# A nanobody against a Hyphomicrobiales phage protein

A tyrosine on one of the target's helices stands out at this site, touched by the starting nanobody's framework, CDR1 and CDR3 alike. The target is a phage protein from Hyphomicrobiales, possibly a single domain of it.

Target sequence: MIEVQRVGEGDPLDFEVVVREGESETRHRVTMSDVKSKQLTAGKHTPERCLEAAFRFLLDREPKESILARFDMSVISRYFPEFEQELPRYLSRL

Starting nanobody: QVQLQESGGGLVQAGGSLRLSCAASGNILSKHRVGWYRQAPGKEREFVAAISSRGSTYYADSVKGRFTISRDNAKNTVYLQMNSLKPEDTAVYYCASEFGRYWGQGTQVTVSS

The two are predicted to dock like this:
């Protein structure tokens, strides 16, 4: 289960993401510019839906404990070069 | 408490081959993506190749067809076979895991013309 909550007002957008699996959970602080959000979603999804899709992408590839506790959305492509190409598939399944 | 150690770097003539190894402590390879990155002097570190915990592989365009990433879970080791080396491949090569949480110390690869 992935829960996304916006926790700040301003630039960049600022979120807390909670990932729960059984009795364990992890919390992640994620920033993302509004421009990047619209680029990644082609303007068709909220930033919150964008983050949910991104975390589904990451969780298919890493356990939740390996996801960084704090990062900007742009960091994902540095370690997962396929991210922007694959993300539309995850967005379509929301 | 993950430790990563690269080895296998060295000096090689253009067109030659090297095989890099990334040895990991603990049970990192059964659960985590491992990637190779490189940094030439004065340049930013760049992605080279990665292998997922389930064996999927990914390559930078500059190395596709020349480099092959693989792993041996019994030895807790990830390999980068580098063929058809070019002077442009000269860099310090690093392995990393857990979304960049853990990095090795690096191994120098120098390709002479």
């Amino acid at each position: 289960m992935i829960e996304v909550q916006r926790v700040g007002e301003g630039d960049p957008l600022d979120f807390e993401v909670v990932v729960r699996e059984g009795e364990s959970e992890t919390r992640h602080r994620v920033t993302m510019s509004d421009v990047k959000s619209k680029q990644l979603t082609a303007g068709k999804h909220t930033p919150e839906r964008c983050l949910e899709a991104a975390f589904r992408f990451l969780l298919d590839r890493e356990p939740k404990e390996s996801i960084l506790a704090r990062f900007d959305m742009s960091v994902i492509s540095r370690y997962f070069p396929e991210f922007e190409q694959e993300l539309p598939r995850y967005l379509s399944r929301l | 408490q993950v430790q990563l150690q690269e080895s296998g770097g060295g000096l090689v003539q253009a067109g030659g081959s090297l095989r890099l190894s990334c040895a990991a402590s603990g049970n990192i390879l059964s659960k985590h993506r491992v990637g190779w990155y490189r940094q030439a002097p004065g340049k930013e570190r760049e992605f080279v190749a990665a292998i997922s915990s389930r064996g999927s592989t990914y390559y930078a365009d500059s190395v596709k067809g020349r480099f092959t990433i693989s792993r041996d879970n019994a030895k807790n080791t990830v390999y980068l076979q580098m063929n058809s080396l070019k002077p442009e491949d000269t860099a310090v090569y690093y392995c990393a895991s857990e979304f960049g949480r853990y990095w090795g110390q690096g191994t120098q690869v120098t390709v002479s013309s």

All structures and binding outcomes here are computed, not measured. Numbering is sequential along each chain rather than by an antibody scheme.

That tyrosine, target Tyr79, belongs to a hydrophobic patch with Leu58, Ile67, Leu68, Phe71 and Phe80, bordered by loop residues Glu62 and Glu82. Mutations are always in the binder, and each mutant is built on and compared with the reference, the best design so far.

## CDR1 and CDR3 around the hydrophobic patch

The first mutant combines Arg33 to Ser with Ser53 to Gly. Arg33 hydrogen-bonds through its backbone to target Glu62, bonds to the backbone of Tyr79, rests on Phe80 and forms a salt bridge with Glu82, though it lies near the like-charged Arg61. Ser53 has no steady contact. Predicted engagement is reduced, and no reliable pose emerges. Serine is probably too short to span the same partners.

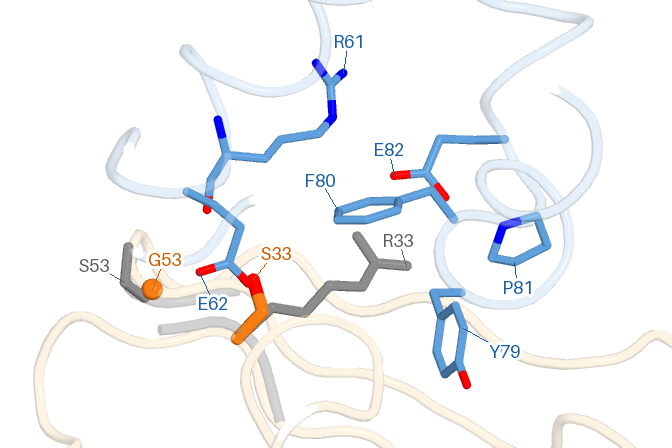
Arg33 to Ser and Ser53 to Gly, laid onto the reference pose near target Glu62, Tyr79 and Glu82, with old side chains gray, new ones orange and target residues blue. Each close-up shows one of several predicted models, with close polar atoms joined by dashes; the text counts only contacts that most of the models share.

Next come Lys31 to Phe, Glu98 to Thr and Gly100 to Ala. Lys31 grazes target Pro63, Glu98 lies against Ser66, and Gly100 brushes Tyr79. I read the prediction as a loss for binding. The complex is too uncertain to assign contacts or single out a cause.

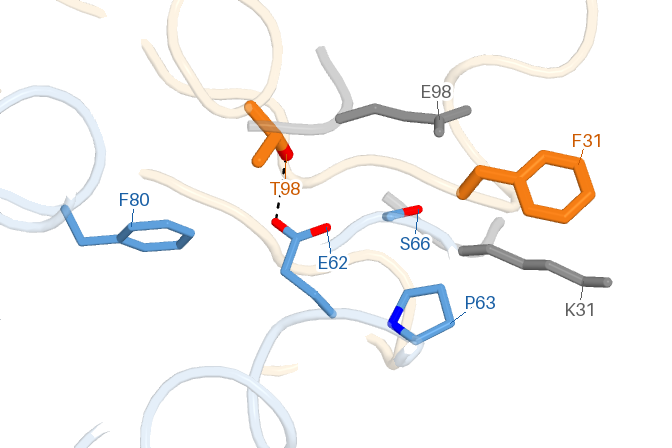
Glu98 to Thr and Lys31 to Phe, with target Glu62, Pro63, Ser66 and Phe80.

Arg33 to Asn is then paired with Phe99 to His. Besides Arg33's network, this alters the ring that contacts target Leu58, Ile67, Leu68, Phe71, Val75, Ile76, Tyr79 and Phe80. The modelled interaction weakens, leaving no settled pose. A polar imidazole may suit that greasy patch poorly, and asparagine may lack reach.

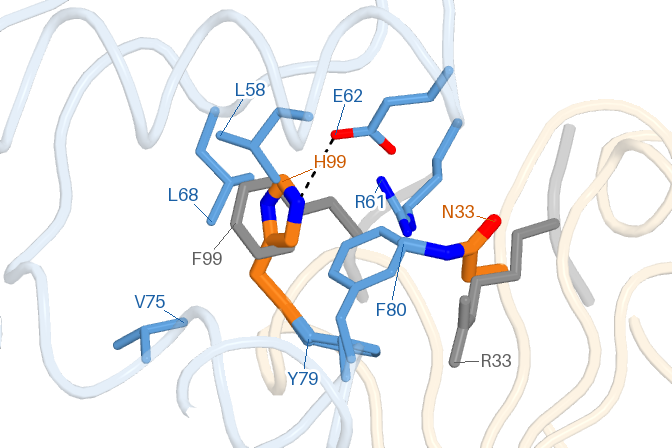
Phe99 to His and Arg33 to Asn, with target Leu58, Glu62, Leu68, Tyr79 and Phe80.

Arg101 to Ile, made alone, replaces a residue that hydrogen-bonds to the backbone of target Glu65 and Ile67 and leans on Ser66. Predicted affinity worsens, and the binder's placement becomes uncertain. Isoleucine's side chain cannot donate hydrogen bonds, which likely leaves that backbone without a partner.

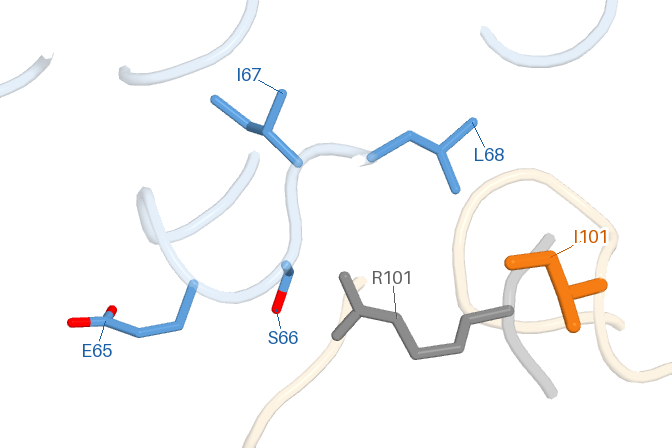
Arg101 to Ile, with target Glu65, Ser66, Ile67 and Leu68.

Arg33 to Ile with Gly100 to Ser changes both residues beside target Tyr79, one bonded to its backbone and one barely reaching it. This mutant ranks below the reference for predicted binding and has no dependable pose. Isoleucine could cover Phe80 but offers nothing to the surrounding polar groups.

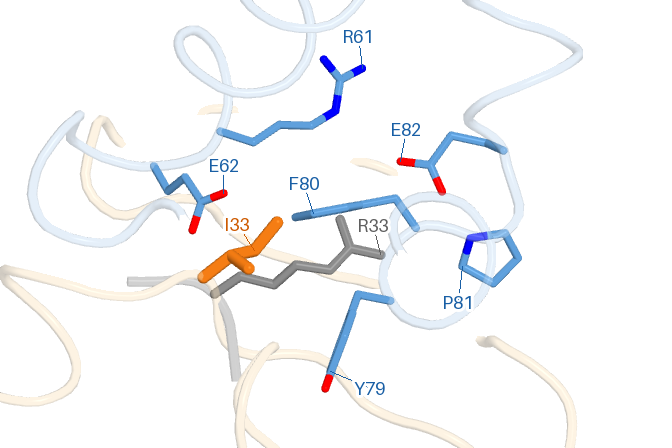
Arg33 to Ile, with target Glu62, Tyr79, Phe80 and Glu82.

Arg33 to Asn returns alongside Glu98 to Gly and Gly100 to Pro, affecting the contacts with target Glu82, Ser66 and Tyr79 respectively. Computed engagement falls, with no clear docking. Removing one CDR3 side chain and restricting the nearby backbone with proline could reshape the loop, although Asn33 may be enough to explain the result.

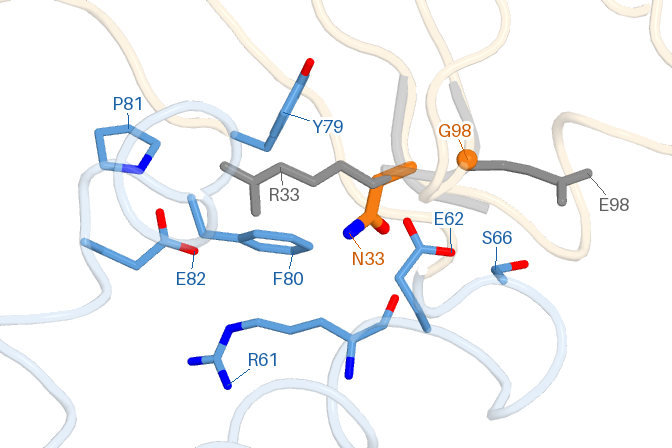
Arg33 to Asn and Glu98 to Gly, laid onto the reference pose near target Ser66, Tyr79 and Glu82.

Glu98 to Gln and Phe99 to Met alter the neighbors that sit on target Ser66 and in the hydrophobic patch. I count this as a predicted gain, and it becomes the reference. Gln98 stays against Ser66, while Met99 packs against Ile67, Leu68, Tyr79 and Phe80, a narrower footprint than the ring's. Flexible methionine may fit more comfortably, or the neutral amide may suit a surface near target Glu62 and Glu65. Neither mutation is tested alone.

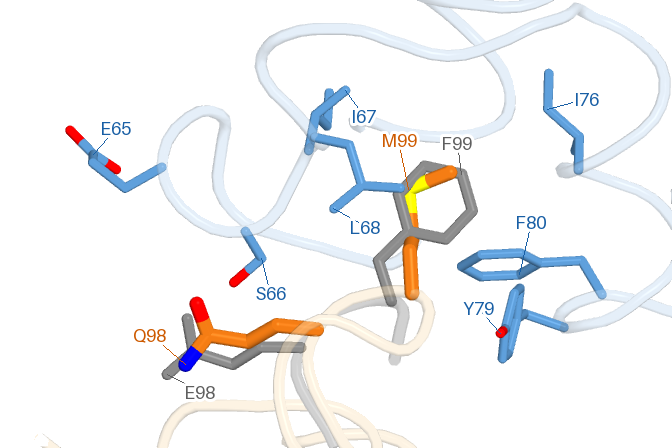
Phe99 to Met and Glu98 to Gln, with target Ser66, Ile67, Leu68, Tyr79 and Phe80.

## CDR1 between target Glu62 and Glu82

Arg33 to Glu reverses the charge of the residue that still links target Glu62, Tyr79, Phe80 and Glu82. The modelled interaction is greatly weakened, and no credible pose remains. A carboxylate between two target glutamates is probably repelled, outweighing any attraction to Arg61.

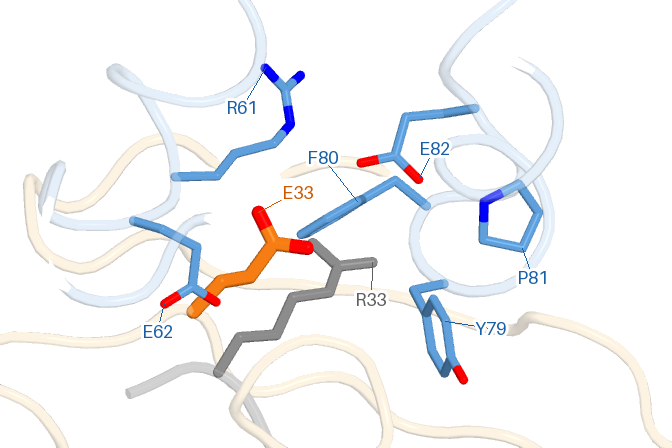
Arg33 to Glu, with target Arg61, Glu62, Tyr79 and Glu82.

Arg33 to Gly with Gly100 to Lys removes the side chain bridging to target Glu82 and adds one where glycine skims Tyr79. Predicted affinity worsens sharply, without a defined complex. Glycine likely leaves a gap over Phe80, and lysine may crowd CDR3.

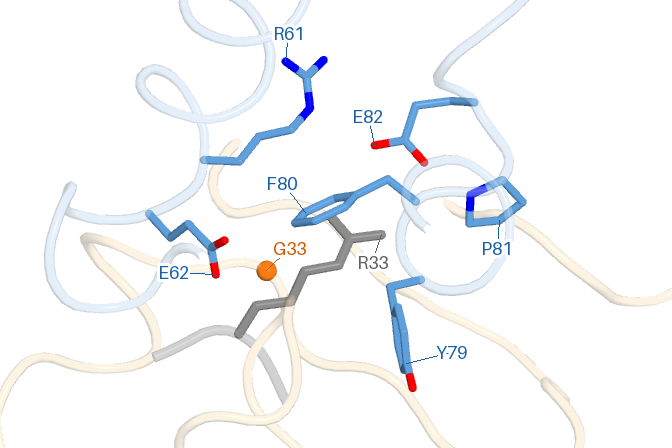
Arg33 to Gly, with target Glu62, Tyr79, Phe80 and Glu82.

Arg33 to Phe, on its own, puts a ring where arginine meets target Phe80 and its polar neighbors. It ranks far below the reference in predicted binding and cannot be placed with confidence. Hydrophobic bulk apparently does not replace side-chain hydrogen bonding here.

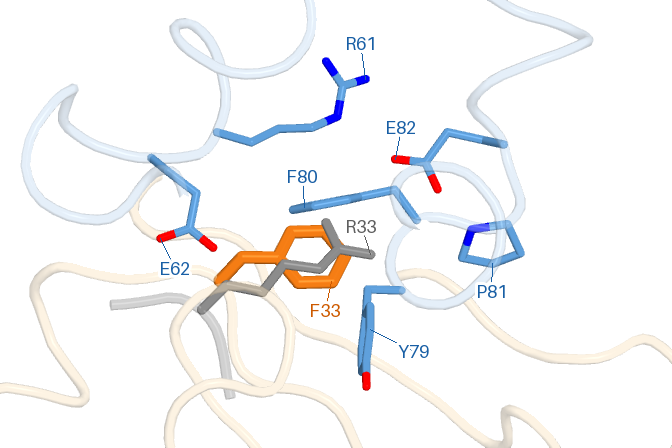
Arg33 to Phe, with target Glu62, Tyr79, Phe80 and Glu82.

## CDR2 and the rim of the site

Ser53 to Arg lengthens a residue that now just reaches target Arg61. Predicted engagement improves greatly, and this mutant is the new reference. Arg53 hydrogen-bonds to the backbone of target Asp60 and Arg61 and packs along Arg61. Elsewhere, binder His32 gains a hydrogen bond to Glu62 and contact with Pro63, and Gln98 bonds to Ser66. The target helix ends at Arg61, and the exposed carbonyls of a helix end are good partners for a guanidinium group, which plausibly explains the gain despite the like charges.

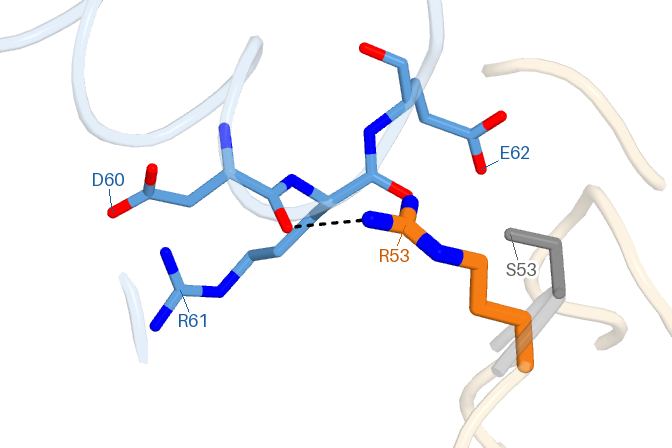
Ser53 to Arg, with target Asp60, Arg61 and Glu62.

Arg54 to Tyr, Tyr58 to Asn and Arg101 to Lys follow together. Arg54 has no stable contact, binder Tyr58 covers target Pro81 and Glu82, and Arg101 holds the backbone of Glu65 and Ile67. To my reading, the prediction is a loss. Tyr54 stays out of contact, Asn58 only grazes Glu82, and Lys101 merely brushes Leu68. Binder His32 also shifts from Glu62 and Pro63 to Ser66. Lysine keeps the charge but not the backbone bonds, suggesting that arginine's shape matters, though the lost ring at 58 may contribute.

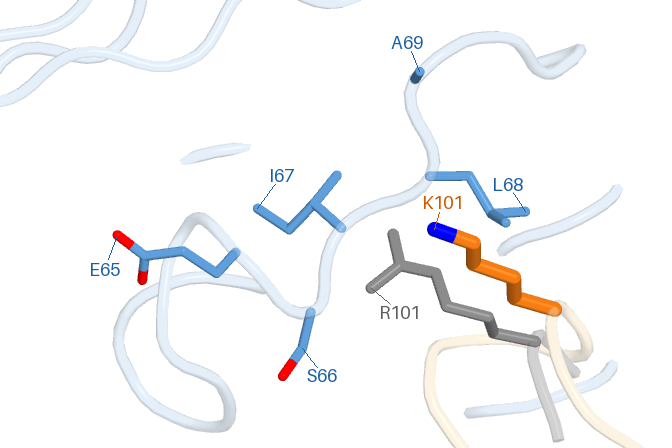
Arg101 to Lys, with target Glu65, Ser66, Ile67 and Leu68.

## The CDR loops across the whole site

Arg33 to Gln and Gln98 to Glu change the salt-bridge partner of target Glu82 and the hydrogen-bond partner of Ser66. The computed interaction is much weaker. Gln33 retains the contacts with Glu62, Tyr79 and Phe80 but loses Glu82. Glu98 still bonds to Ser66, while binder Arg53 loses its bond to the Arg61 backbone. Leaving Glu82 unpaired may be part of the cost.

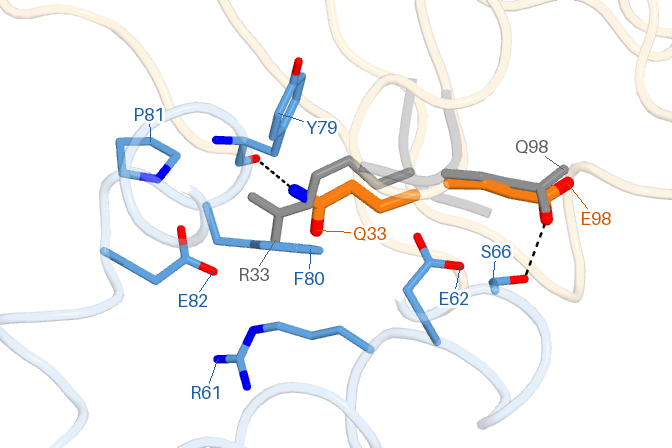
Arg33 to Gln and Gln98 to Glu, with target Glu62, Ser66, Tyr79 and Glu82.

Tyr58 to Gln, Met99 to Arg and Gly100 to Thr act on residues that touch target Pro81 and Glu82, the hydrophobic patch, and Tyr79 respectively. Expected affinity drops steeply, and the pose is unresolved. Burying a charge among target Leu58, Ile67, Leu68 and Phe80 is my main suspect, though it is not isolated.

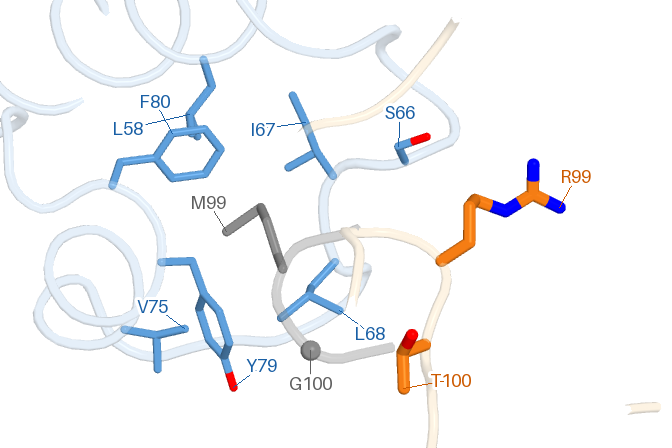
Met99 to Arg and Gly100 to Thr, laid onto the reference pose near target Leu58, Ile67, Leu68 and Phe80.

Arg33 to Asn with Met99 to Phe shortens the link to target Tyr79 and Glu82 and restores the original ring to the patch. The mutant ranks far lower for predicted binding, with no trustworthy pose. Phe99 is compatible with the starting complex, so suspicion falls more on Asn33.

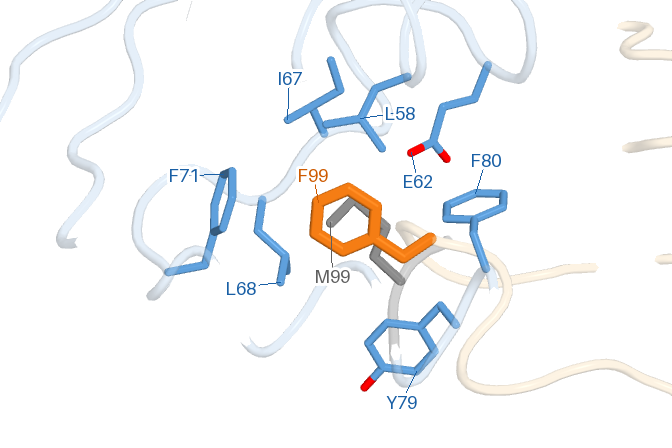
Met99 to Phe, with target Leu58, Ile67, Leu68, Phe71 and Phe80.

Arg33 to Thr and Gly100 to Thr replace both the Glu82 partner and the glycine skimming target Tyr79. Modelled engagement is strongly reduced, and docking is uncertain. Threonine probably lacks reach at 33, and its branching may constrain the loop at 100.

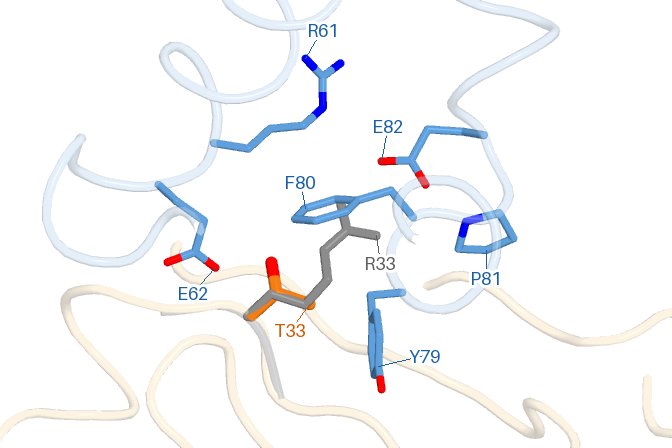
Arg33 to Thr, laid onto the reference pose near target Glu62, Tyr79, Phe80 and Glu82.

Arg53 to Tyr and Arg101 to His exchange the arginines holding the target backbone at Asp60 and Arg61 and at Glu65 and Ile67. I see a large predicted loss, with no convincing pose. Neither ring is likely to reproduce arginine's reach and spread of hydrogen-bond donors.

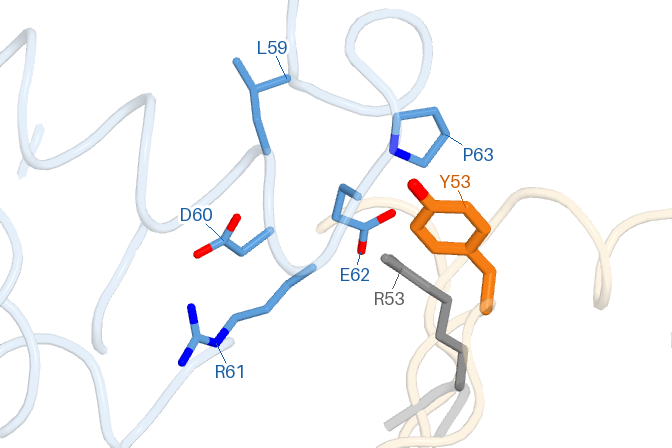
Arg53 to Tyr, with target Leu59, Asp60, Arg61 and Glu62.

Ile28 to Thr is combined with Arg33 to Gln and Gln98 to Glu. Ile28 has no steady target contact, Arg33 pairs with target Glu82, and Gln98 bonds to Ser66. The predicted interaction is greatly strengthened, making this the reference.

Gln33 keeps the contacts with target Glu62, Tyr79 and Phe80 and now hydrogen-bonds to Glu82, with no positive charge beside Arg61. Glu98 holds Ser66, and binder Tyr37 gains a bond to the Arg78 backbone. Binder Arg53 trades its Arg61 backbone bond for one to Leu59 and packs against Glu62. Only Thr28 separates this mutant from the earlier Gln33 and Glu98 pair, yet it makes no steady contact itself. It might alter how CDR1 sits, but the contacts do not explain so large a reversal.

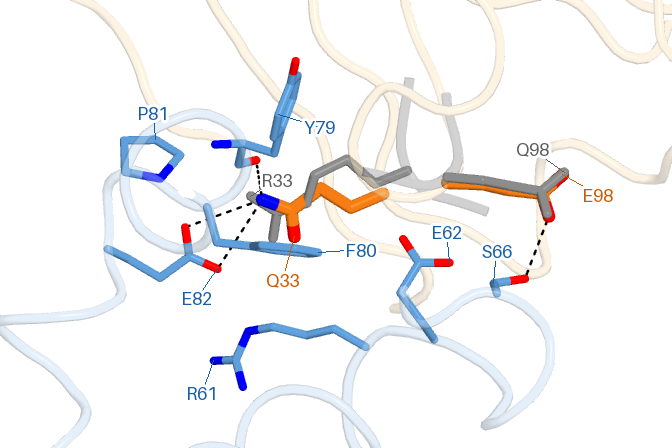
Arg33 to Gln and Gln98 to Glu, with target Glu62, Ser66, Tyr79 and Glu82.

Met99 to Ser and Gly100 to Tyr move bulk from the residue on target Leu58, Ile67, Leu68, Phe71 and Phe80 to the one grazing Tyr79. Predicted affinity worsens markedly, and no stable pose is found. Serine likely leaves the patch unfilled, and tyrosine may not fit next door.

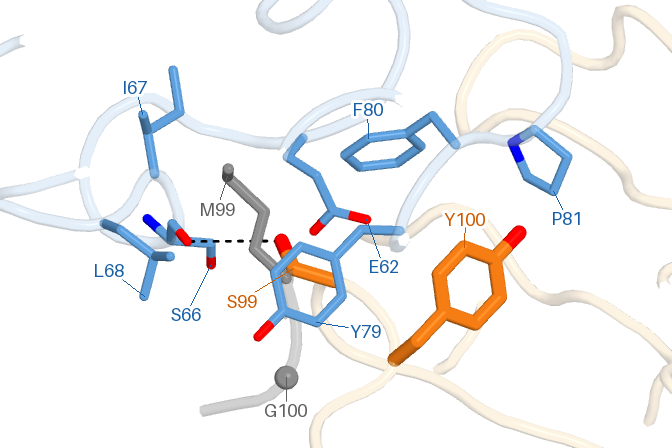
Met99 to Ser and Gly100 to Tyr, with target Ile67, Leu68, Tyr79 and Phe80.

## What this target wants

The best design carries Ile28 to Thr, Arg33 to Gln, Ser53 to Arg and Phe99 to Met, with position 98 back at glutamate. Its interface is confidently modelled, and its predicted binding is far better than the start's.

Final nanobody: QVQLQESGGGLVQAGGSLRLSCAASGNTLSKHQVGWYRQAPGKEREFVAAISRRGSTYYADSVKGRFTISRDNAKNTVYLQMNSLKPEDTAVYYCASEMGRYWGQGTQVTVSS

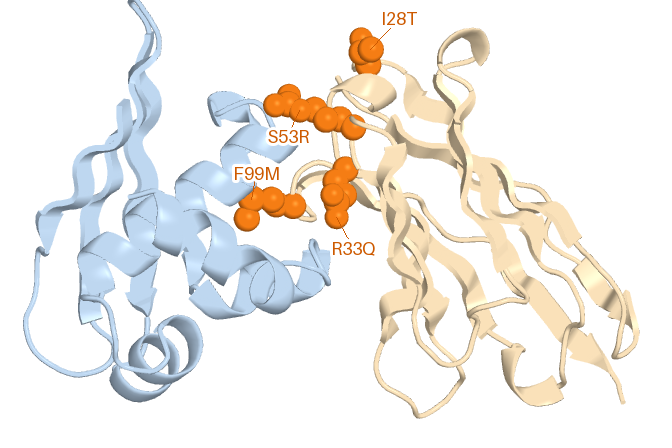
The final complex, with the target pale blue, the binder pale orange and side chains that differ from the start as orange spheres.

The predictions favor a sizeable hydrophobic residue at binder position 99, methionine or phenylalanine, in the patch around target Ile67, Leu68 and Phe80. They favor arginines at 53 and 101 to bond with the target backbone; these are among the few positions tested by single mutations. Position 33 appears to need a long hydrogen-bond donor that reaches target Tyr79 and Glu82: arginine, or glutamine when accompanied by Thr28. Glutamate or glutamine at 98 can engage Ser66.

Around that core, binder His32 meets target Glu62 and Pro63, Tyr37 and Trp103 rest on Tyr79, and Phe47 and Tyr58 cover Pro81. Of these, only Tyr58 is mutated, and never alone.

The predictions argue against short, acidic or hydrophobic residues at 33, polar or charged ones at 99, and replacing the arginine at 53 or 101. Glycine is the cautious choice at 100, since every mutant altering it fares worse in the predictions, though always with other mutations present.